# Editing a minibinder against a DUF4325 domain-containing protein

The target is a DUF4325 domain-containing protein from a Bacillota bacterium.

Target sequence: MTTKRFNMAEEHELLITRQLGKKMKDQLVSKFTDNSQIEIIYLDFSNIIVLDFSWADEFVAKLAVELNANLHGEKALVVANCTDDQFENINAALLQRALTLTAEQEGKSFFIGDLKEPLLETLTWVGENSQVTARDLANHFGLAINTASNRLSELAKRRLLFRGETIMESGGKQFSYFPIRTSN

Starting binder sequence: HRRRRRRRRREILRRIAEALKKRLRSGEQDDDALEFIYRLAKIFIKEMRDSDGGTDDEDQELLREILRLVRRFFGDNDDFDDVIRQLEELL

Co-folded model of the target and the binder:
């Protein structure tokens, strides 16, 4: 698991229009080099003057759609260091598309967009435990194993968790789920 | 904290105005440039309204300069008629 950090203000301090959003998204995606590794794409919005809804939708929300569709491999997106107004515009774009992203502000992680309480509760608990299985989740919340598995799989598909494989002593496979962590 | 927010909003307004003036003076008029200039002008108008810019002499100077440049370069462009009208309403 690696983190690639992108300074969004490097070339543009005014993140407005769909045309710029598409251009910058295409440029970012062109830098994706190795789809065999789990990656965190950390978007640092420090020093952005303005970020409008059209740009947020065309870059942030549409990139999240592409990641959820597995078009770029196992990558999770983190949106960091926005002003309140900028987070509000990104949040609006996510809500319209029923998307959720990990966000970071002042070193603290949280979630923005559309996330129902049972899934948020699951994410919070996984964040406390470093690595969990569907059995771990089922035991903790008193869930049927299939319900726990579907919940974790859904969160991994939404790129809010990463999924790994382990080989059991019996020779079968077991999935483990990991939180998104940008530091260490 | 109210004074700090007002100072920060005023600084953002100045940076928007300078960026808009630079784009207007560049002479770029392809479709992407026109859309960017149009959107930036609308953002400037919104920030002027939100900051109560009609009462500050410096903000009024920025407004007059922006309006002059928009009229000069886009006065004959119907797509900018609403921008020109809205800038005039802020005077």
């Amino acid at each position: 698991m690696t983190t690639k950090r992108f300074n969004m203000a490097e070339e543009h301090e005014l993140l407005i229009t769909r045309q710029l959003g598409k251009k910058m998204k295409d440029q970012l995606v062109s830098k994706f080099t190795d789809n065999s590794q789990i990656e965190i794409i950390y978007l640092d919005f420090s020093n952005i003057i303005v970020l409008d809804f059209s740009w947020a939708d065309e870059f942030v929300a549409k990139l999240a759609v592409e990641l959820n569709a597995n078009l770029h491999g196992e990558k999770a997106l983190v949106v960091a260091n926005c002003t309140d107004d900028q987070f509000e515009n990104i949040n609006a774009a996510l809500l319209q598309r029923a998307l959720t992203l990990t966000a970071e502000q002042e070193g603290k992680s949280f979630f923005i967009g559309d996330l129902k309480e049972p899934l948020l509760e699951t994410l919070t608990w996984v964040g406390e435990n470093s690595q969990v299985t569907a059995r771990d989740l089922a035991n903790h919340f008193g869930l049927a194993i299939n319900t726990a598995s579907n919940r974790l799989s859904e969160l991994a598909k939404r790129r809010l968790l990463f999924r790994g494989e382990t080989i059991m002593e019996s020779g079968g496979k077991q999935f483990s789920y990991f939180p998104i962590r940008t530091s260490n | 904290h109210r004074r700090r927010r007002r100072r920060r909003r005023r600084e953002i307004l100045r940076r928007i105005a300078e960026a808009l003036k630079k784009r207007l003076r560049s002479g770029e008029q392809d479709d992407d440039a026109l859309e960017f200039i149009y959107r930036l002008a609308k953002i400037f108008i919104k920030e002027m309204r939100d900051s109560d810019g009609g009462t500050d002499d410096e903000d009024q100077e920025l407004l007059r300069e922006i309006l002059r440049l928009v009229r000069r370069f886009f006065g004959d462009n119907d797509d900018f008629d609403d921008v020109i009208r809205q800038l005039e309403e802020l005077l």

All structures and binding effects described here are computed predictions, not measurements.

## I12->L/Y38->H

If the binder carries I12->L/Y38->H, does its predicted binding get stronger?

Result: Yes, it gets stronger, and this mutant becomes the working design. On binder helix 1, I12 only grazes target I49, while leucine, branching farther from the backbone, rests against it. Position 38, on helix 2, has no lasting target contact either way. Binder R39 gains contact with target I16, and binder E35 loses target T17. Improved packing may explain the gain, but neither edit is tested alone.

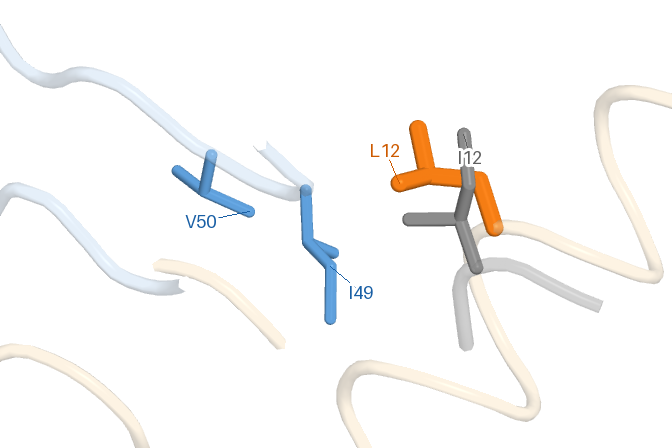
I12->L near target I49 and V50, with the old side chain gray, the new one orange and target residues blue. The close-ups each come from a single predicted structure, whose polar contacts are dashed; only those that persist from model to model count as bonds in the text.

## I43->V

Is the I43->V mutant predicted to be worse at binding than the working design?

Result: Yes, far worse. On binder helix 2, I43 lies against target I16 and V50. Valine, one carbon smaller, reaches only V50, suggesting that this hydrophobic patch needs isoleucine's extra length.

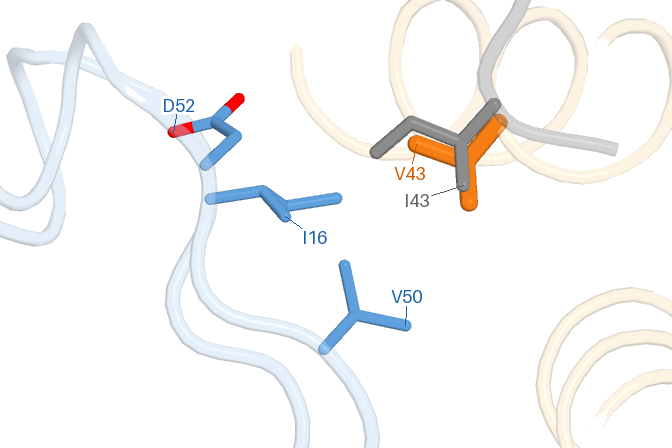
I43->V with target I16, V50 and D52.

## I16->V/A19->K

Is I16->V/A19->K a predicted upgrade?

Result: No, a large downgrade. On helix 1, valine retains little of binder I16's contact with target V50. Lysine keeps binder A19's contact with target L14, adding target I49 and a salt bridge to target E13. These additions may not repay the lost packing, or lysine may itself fit poorly.

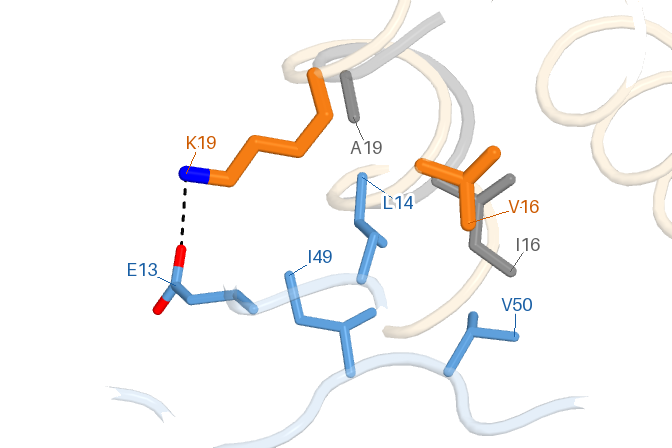
I16->V/A19->K with target E13, L14, I49 and V50.

## R15->K/I16->L

Does R15->K/I16->L give better predicted affinity than the working design has?

Result: No, poorer affinity. Binder position 15, on helix 1, keeps its positive charge and its contact with target I49. At binder position 16, firm packing against target V50 gives way to glancing contacts with target L14, I49 and V50, a possible source of the loss.

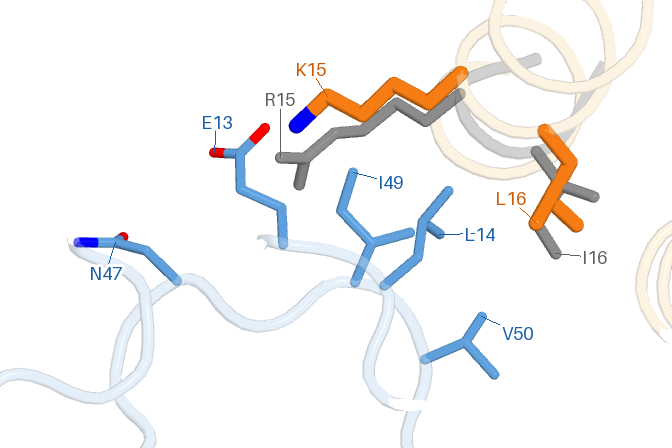
R15->K/I16->L with target E13, L14, N47, I49 and V50.

## R39->P/I43->V

Is the R39->P/I43->V mutant expected to bind more tightly or more loosely than the working design?

Result: Much more loosely. In the working design, binder R39 lies along target I16 and T17 and forms a salt bridge with target D52. The mutant has no reliable bound structure. Proline cannot make that bridge and probably distorts helix 2, while I43->V is already harmful alone.

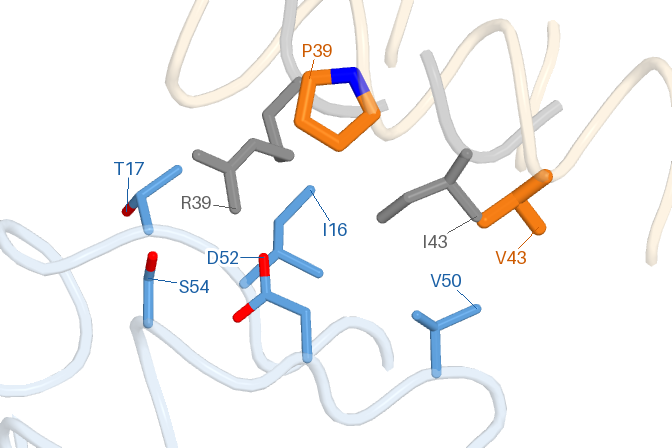
R39->P/I43->V with target I16, T17, V50, D52 and S54.

## I16->L/R39->Q

True or false: relative to the working design, I16->L/R39->Q is predicted to favor binding?

Result: False; it strongly disfavors binding. This mutant cannot be placed on the target with confidence, so its contacts are unknown. Glutamine lacks the charge that pairs binder R39 with target D52, and leucine may disturb the fit against target V50. Either could contribute.

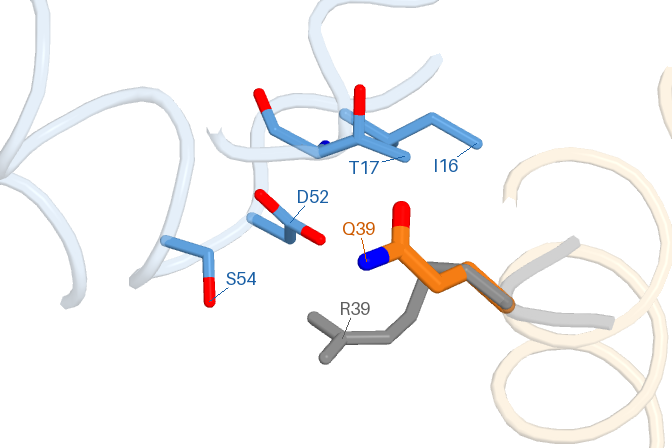
R39->Q laid onto the earlier design's pose, with target I16, T17, D52 and S54.

## I16->L

If the binder carries I16->L alone, does its modelled binding get stronger?

Result: No, it weakens sharply. Isoleucine sits against target V50, whereas leucine only skims target L14, I49 and V50. Binder L40 also loses contact with target I16. The two side chains are equal in size, so shape appears to matter. The contacts do not explain why the loss is milder alongside R15->K.

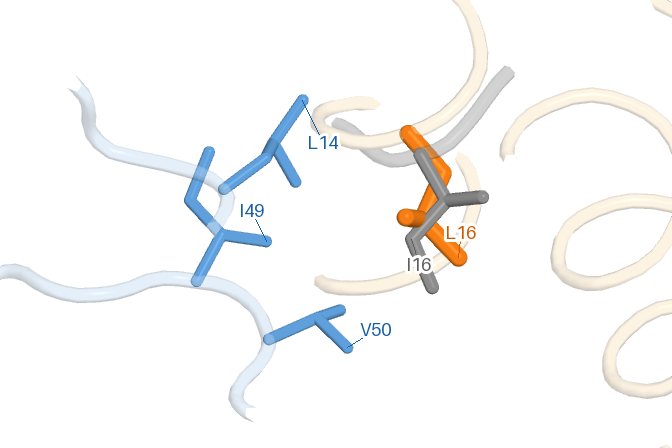
I16->L with target L14, I49 and V50.

## L12->T/E47->Y

Is the L12->T/E47->Y mutant computed to bind worse than the working design?

Result: No, it binds better, and both edits are carried forward. The smaller threonine gives up most contact with target I49. On binder helix 2, E47 has no stable partner, but tyrosine hydrogen-bonds to target D85. Binder R5 gains salt bridges to target D85 and E88, while binder I43 loses target V50. Replacing a negative charge with a hydrogen-bond donor plausibly suits this acidic patch, though the two edits' effects cannot be separated.

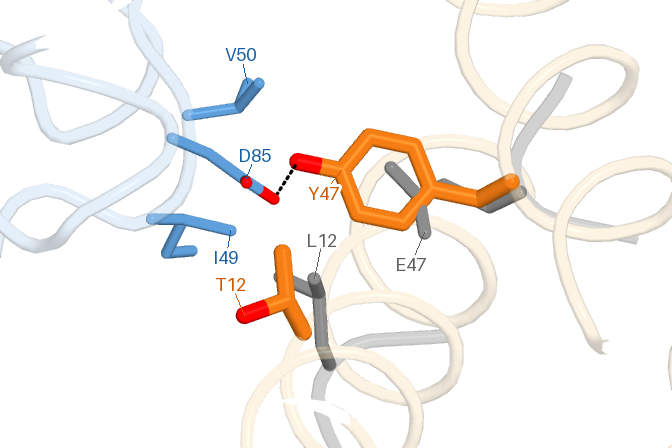
L12->T/E47->Y with target I49, V50 and D85.

## I16->W/I43->N

Is I16->W/I43->N an upgrade in predicted binding?

Result: No, a steep downgrade. Beforehand, binder I16 meets target V50 and binder I43 meets target I16; afterward, no dependable complex emerges. Tryptophan may be too bulky, and asparagine too polar, for this hydrophobic surface.

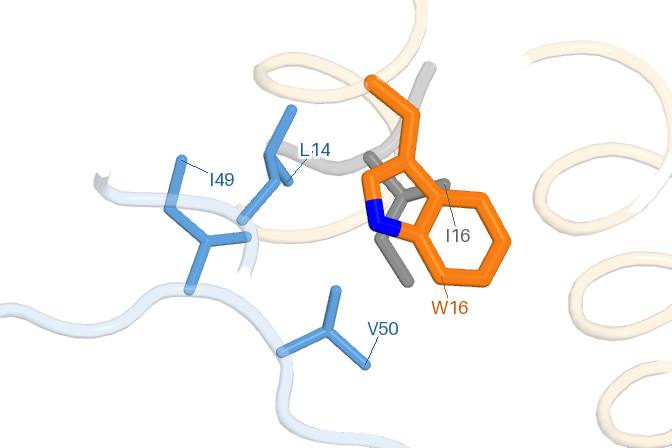
I16->W laid onto the earlier design's pose, with target L14, I49 and V50.

## R8->Q

Does R8->Q give better computed affinity than the working design has?

Result: Yes, better affinity, and the edit joins the working design. On binder helix 1, R8 rests against target T83. Glutamine keeps that contact, adds target D84 and hydrogen-bonds to its backbone, suggesting that the shorter, neutral amide fits better. Elsewhere, binder R4 gains a salt bridge to target D84, and binder R15 pairs with target E13 and hydrogen-bonds to the backbone of target N47. Binder D32 loses its packing against target Q19.

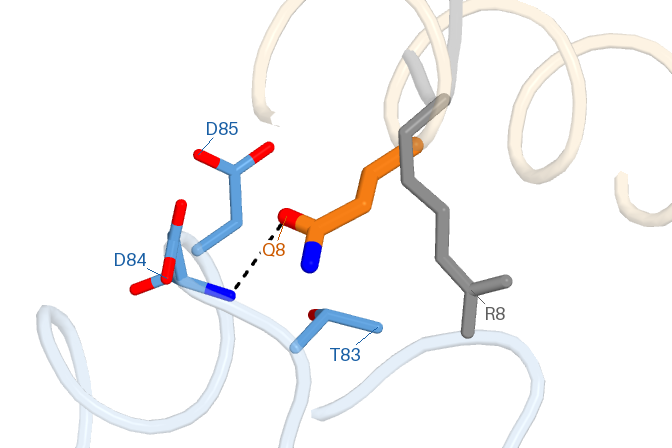
R8->Q with target T83, D84 and D85.

## D32->E

Is the D32->E mutant predicted to bind more tightly or more loosely than the working design?

Result: Neither; it binds about as well, and the edit is not kept. On binder helix 2, D32 hydrogen-bonds to target Q19, while the longer glutamate finds no consistent partner. That bond seems to contribute little.

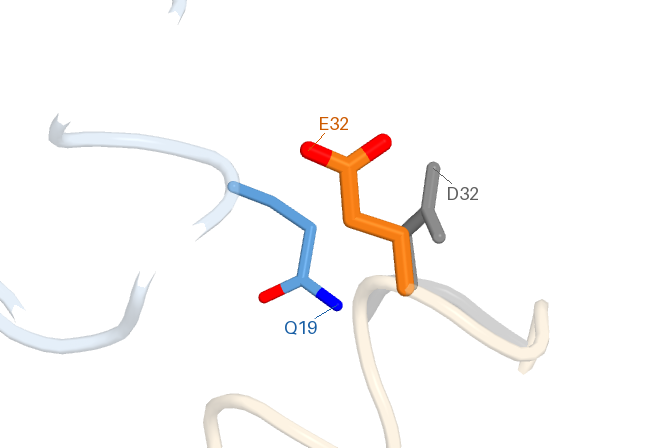
D32->E with target Q19.

## D32->N/I43->V

True or false: D32->N/I43->V is expected to favor binding relative to the working design?

Result: False; it heavily disfavors binding. The mutant's placement is uncertain, leaving the old contacts with target Q19 and I16 in doubt. Valine is the likelier cause, given its earlier effect alone, although removing the charge at binder position 32 may also matter.

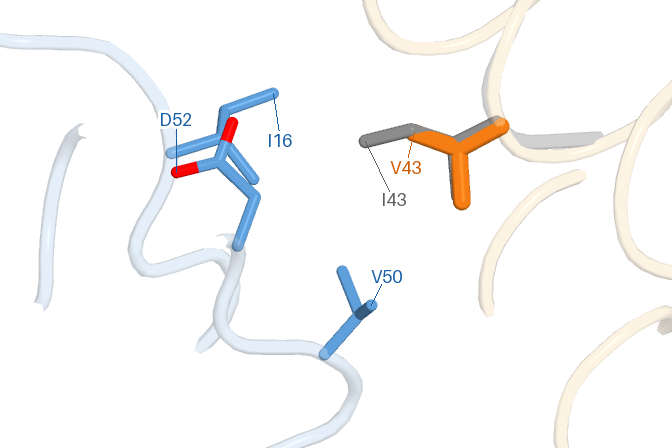
I43->V laid onto the earlier design's pose, with target I16, V50 and D52.

## A19->L/E35->D

If the binder carries A19->L/E35->D, does its predicted binding strengthen?

Result: No, it weakens greatly. Leucine touches target L14 as alanine does, while the shorter aspartate on helix 2 loses a faint contact with target Q19. Binder T12 and R15 gain packing against target I49 and N47, respectively, but binder D32, F36 and R39 lose their respective links to target Q19, I16 and D52. Extra bulk at binder position 19 may shift helix 2. The earlier lysine mutant also fits a need for a small residue, though neither edit is isolated.

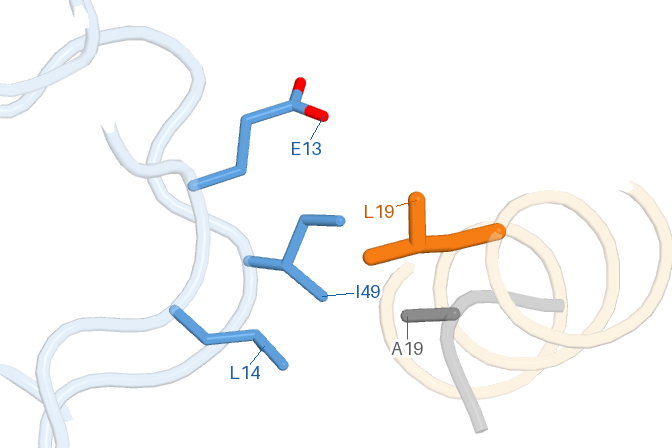
A19->L with target E13, L14 and I49.

## T12->S/E35->D

Is the T12->S/E35->D mutant expected to bind worse than the working design?

Result: Yes, much worse. Binder T12 and E35 only brush target I49 and Q19, respectively, yet shortening both leaves no trustworthy bound structure. Such light contacts do not explain so large a loss.

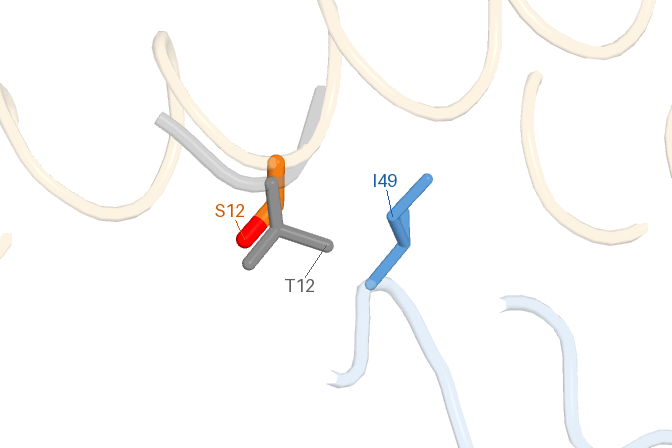
T12->S laid onto the earlier design's pose, with target I49.

## D32->E/K46->Q

Is D32->E/K46->Q a predicted upgrade?

Result: No, a major downgrade. How this mutant sits on the target is unclear. Alone, D32->E gives up the bond to target Q19 at little cost, which points to K46->Q or the combination. Binder K46, on helix 2, has no persistent target contact, so the contacts offer no explanation.

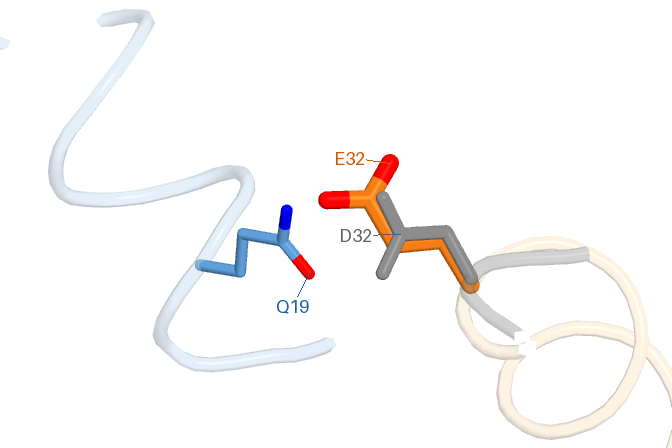
D32->E laid onto the earlier design's pose, with target Q19.

## The final design and what the target wants

The best design comes from the R8->Q mutant. It differs from the start by R8->Q/I12->T/Y38->H/E47->Y and is predicted to bind far better, with a confidently modelled interface.

Final binder sequence: HRRRRRRQRRETLRRIAEALKKRLRSGEQDDDALEFIHRLAKIFIKYMRDSDGGTDDEDQELLREILRLVRRFFGDNDDFDDVIRQLEELL

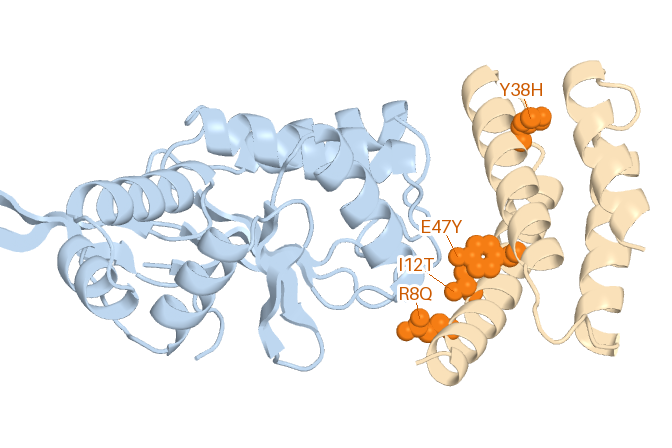
The whole final complex, with the target pale blue, the binder pale orange and side chains that differ from the start as orange spheres.

The predictions favor a closely fitted hydrophobic center, where binder I16, A19, F36, L40 and I43 cover target L14, I16 and V50. Isoleucine is preferred at binder positions 16 and 43 over every replacement tried, and position 19 probably needs to stay small.

Around that center, they favor partners for the target's acidic residues. Binder R15 and R39 pair with target E13 and D52, while binder R4, R5 and R9 engage the target's D84, D85 and E88 patch. Neutral hydrogen-bonding side chains also suit that patch: glutamine at binder position 8 and, less certainly, tyrosine at 47.

The predictions argue most clearly against shortening or reshaping the two central isoleucines. On the weaker evidence of paired edits, they also discourage replacing binder R39 or K46, enlarging binder A19, and shortening binder T12 and E35.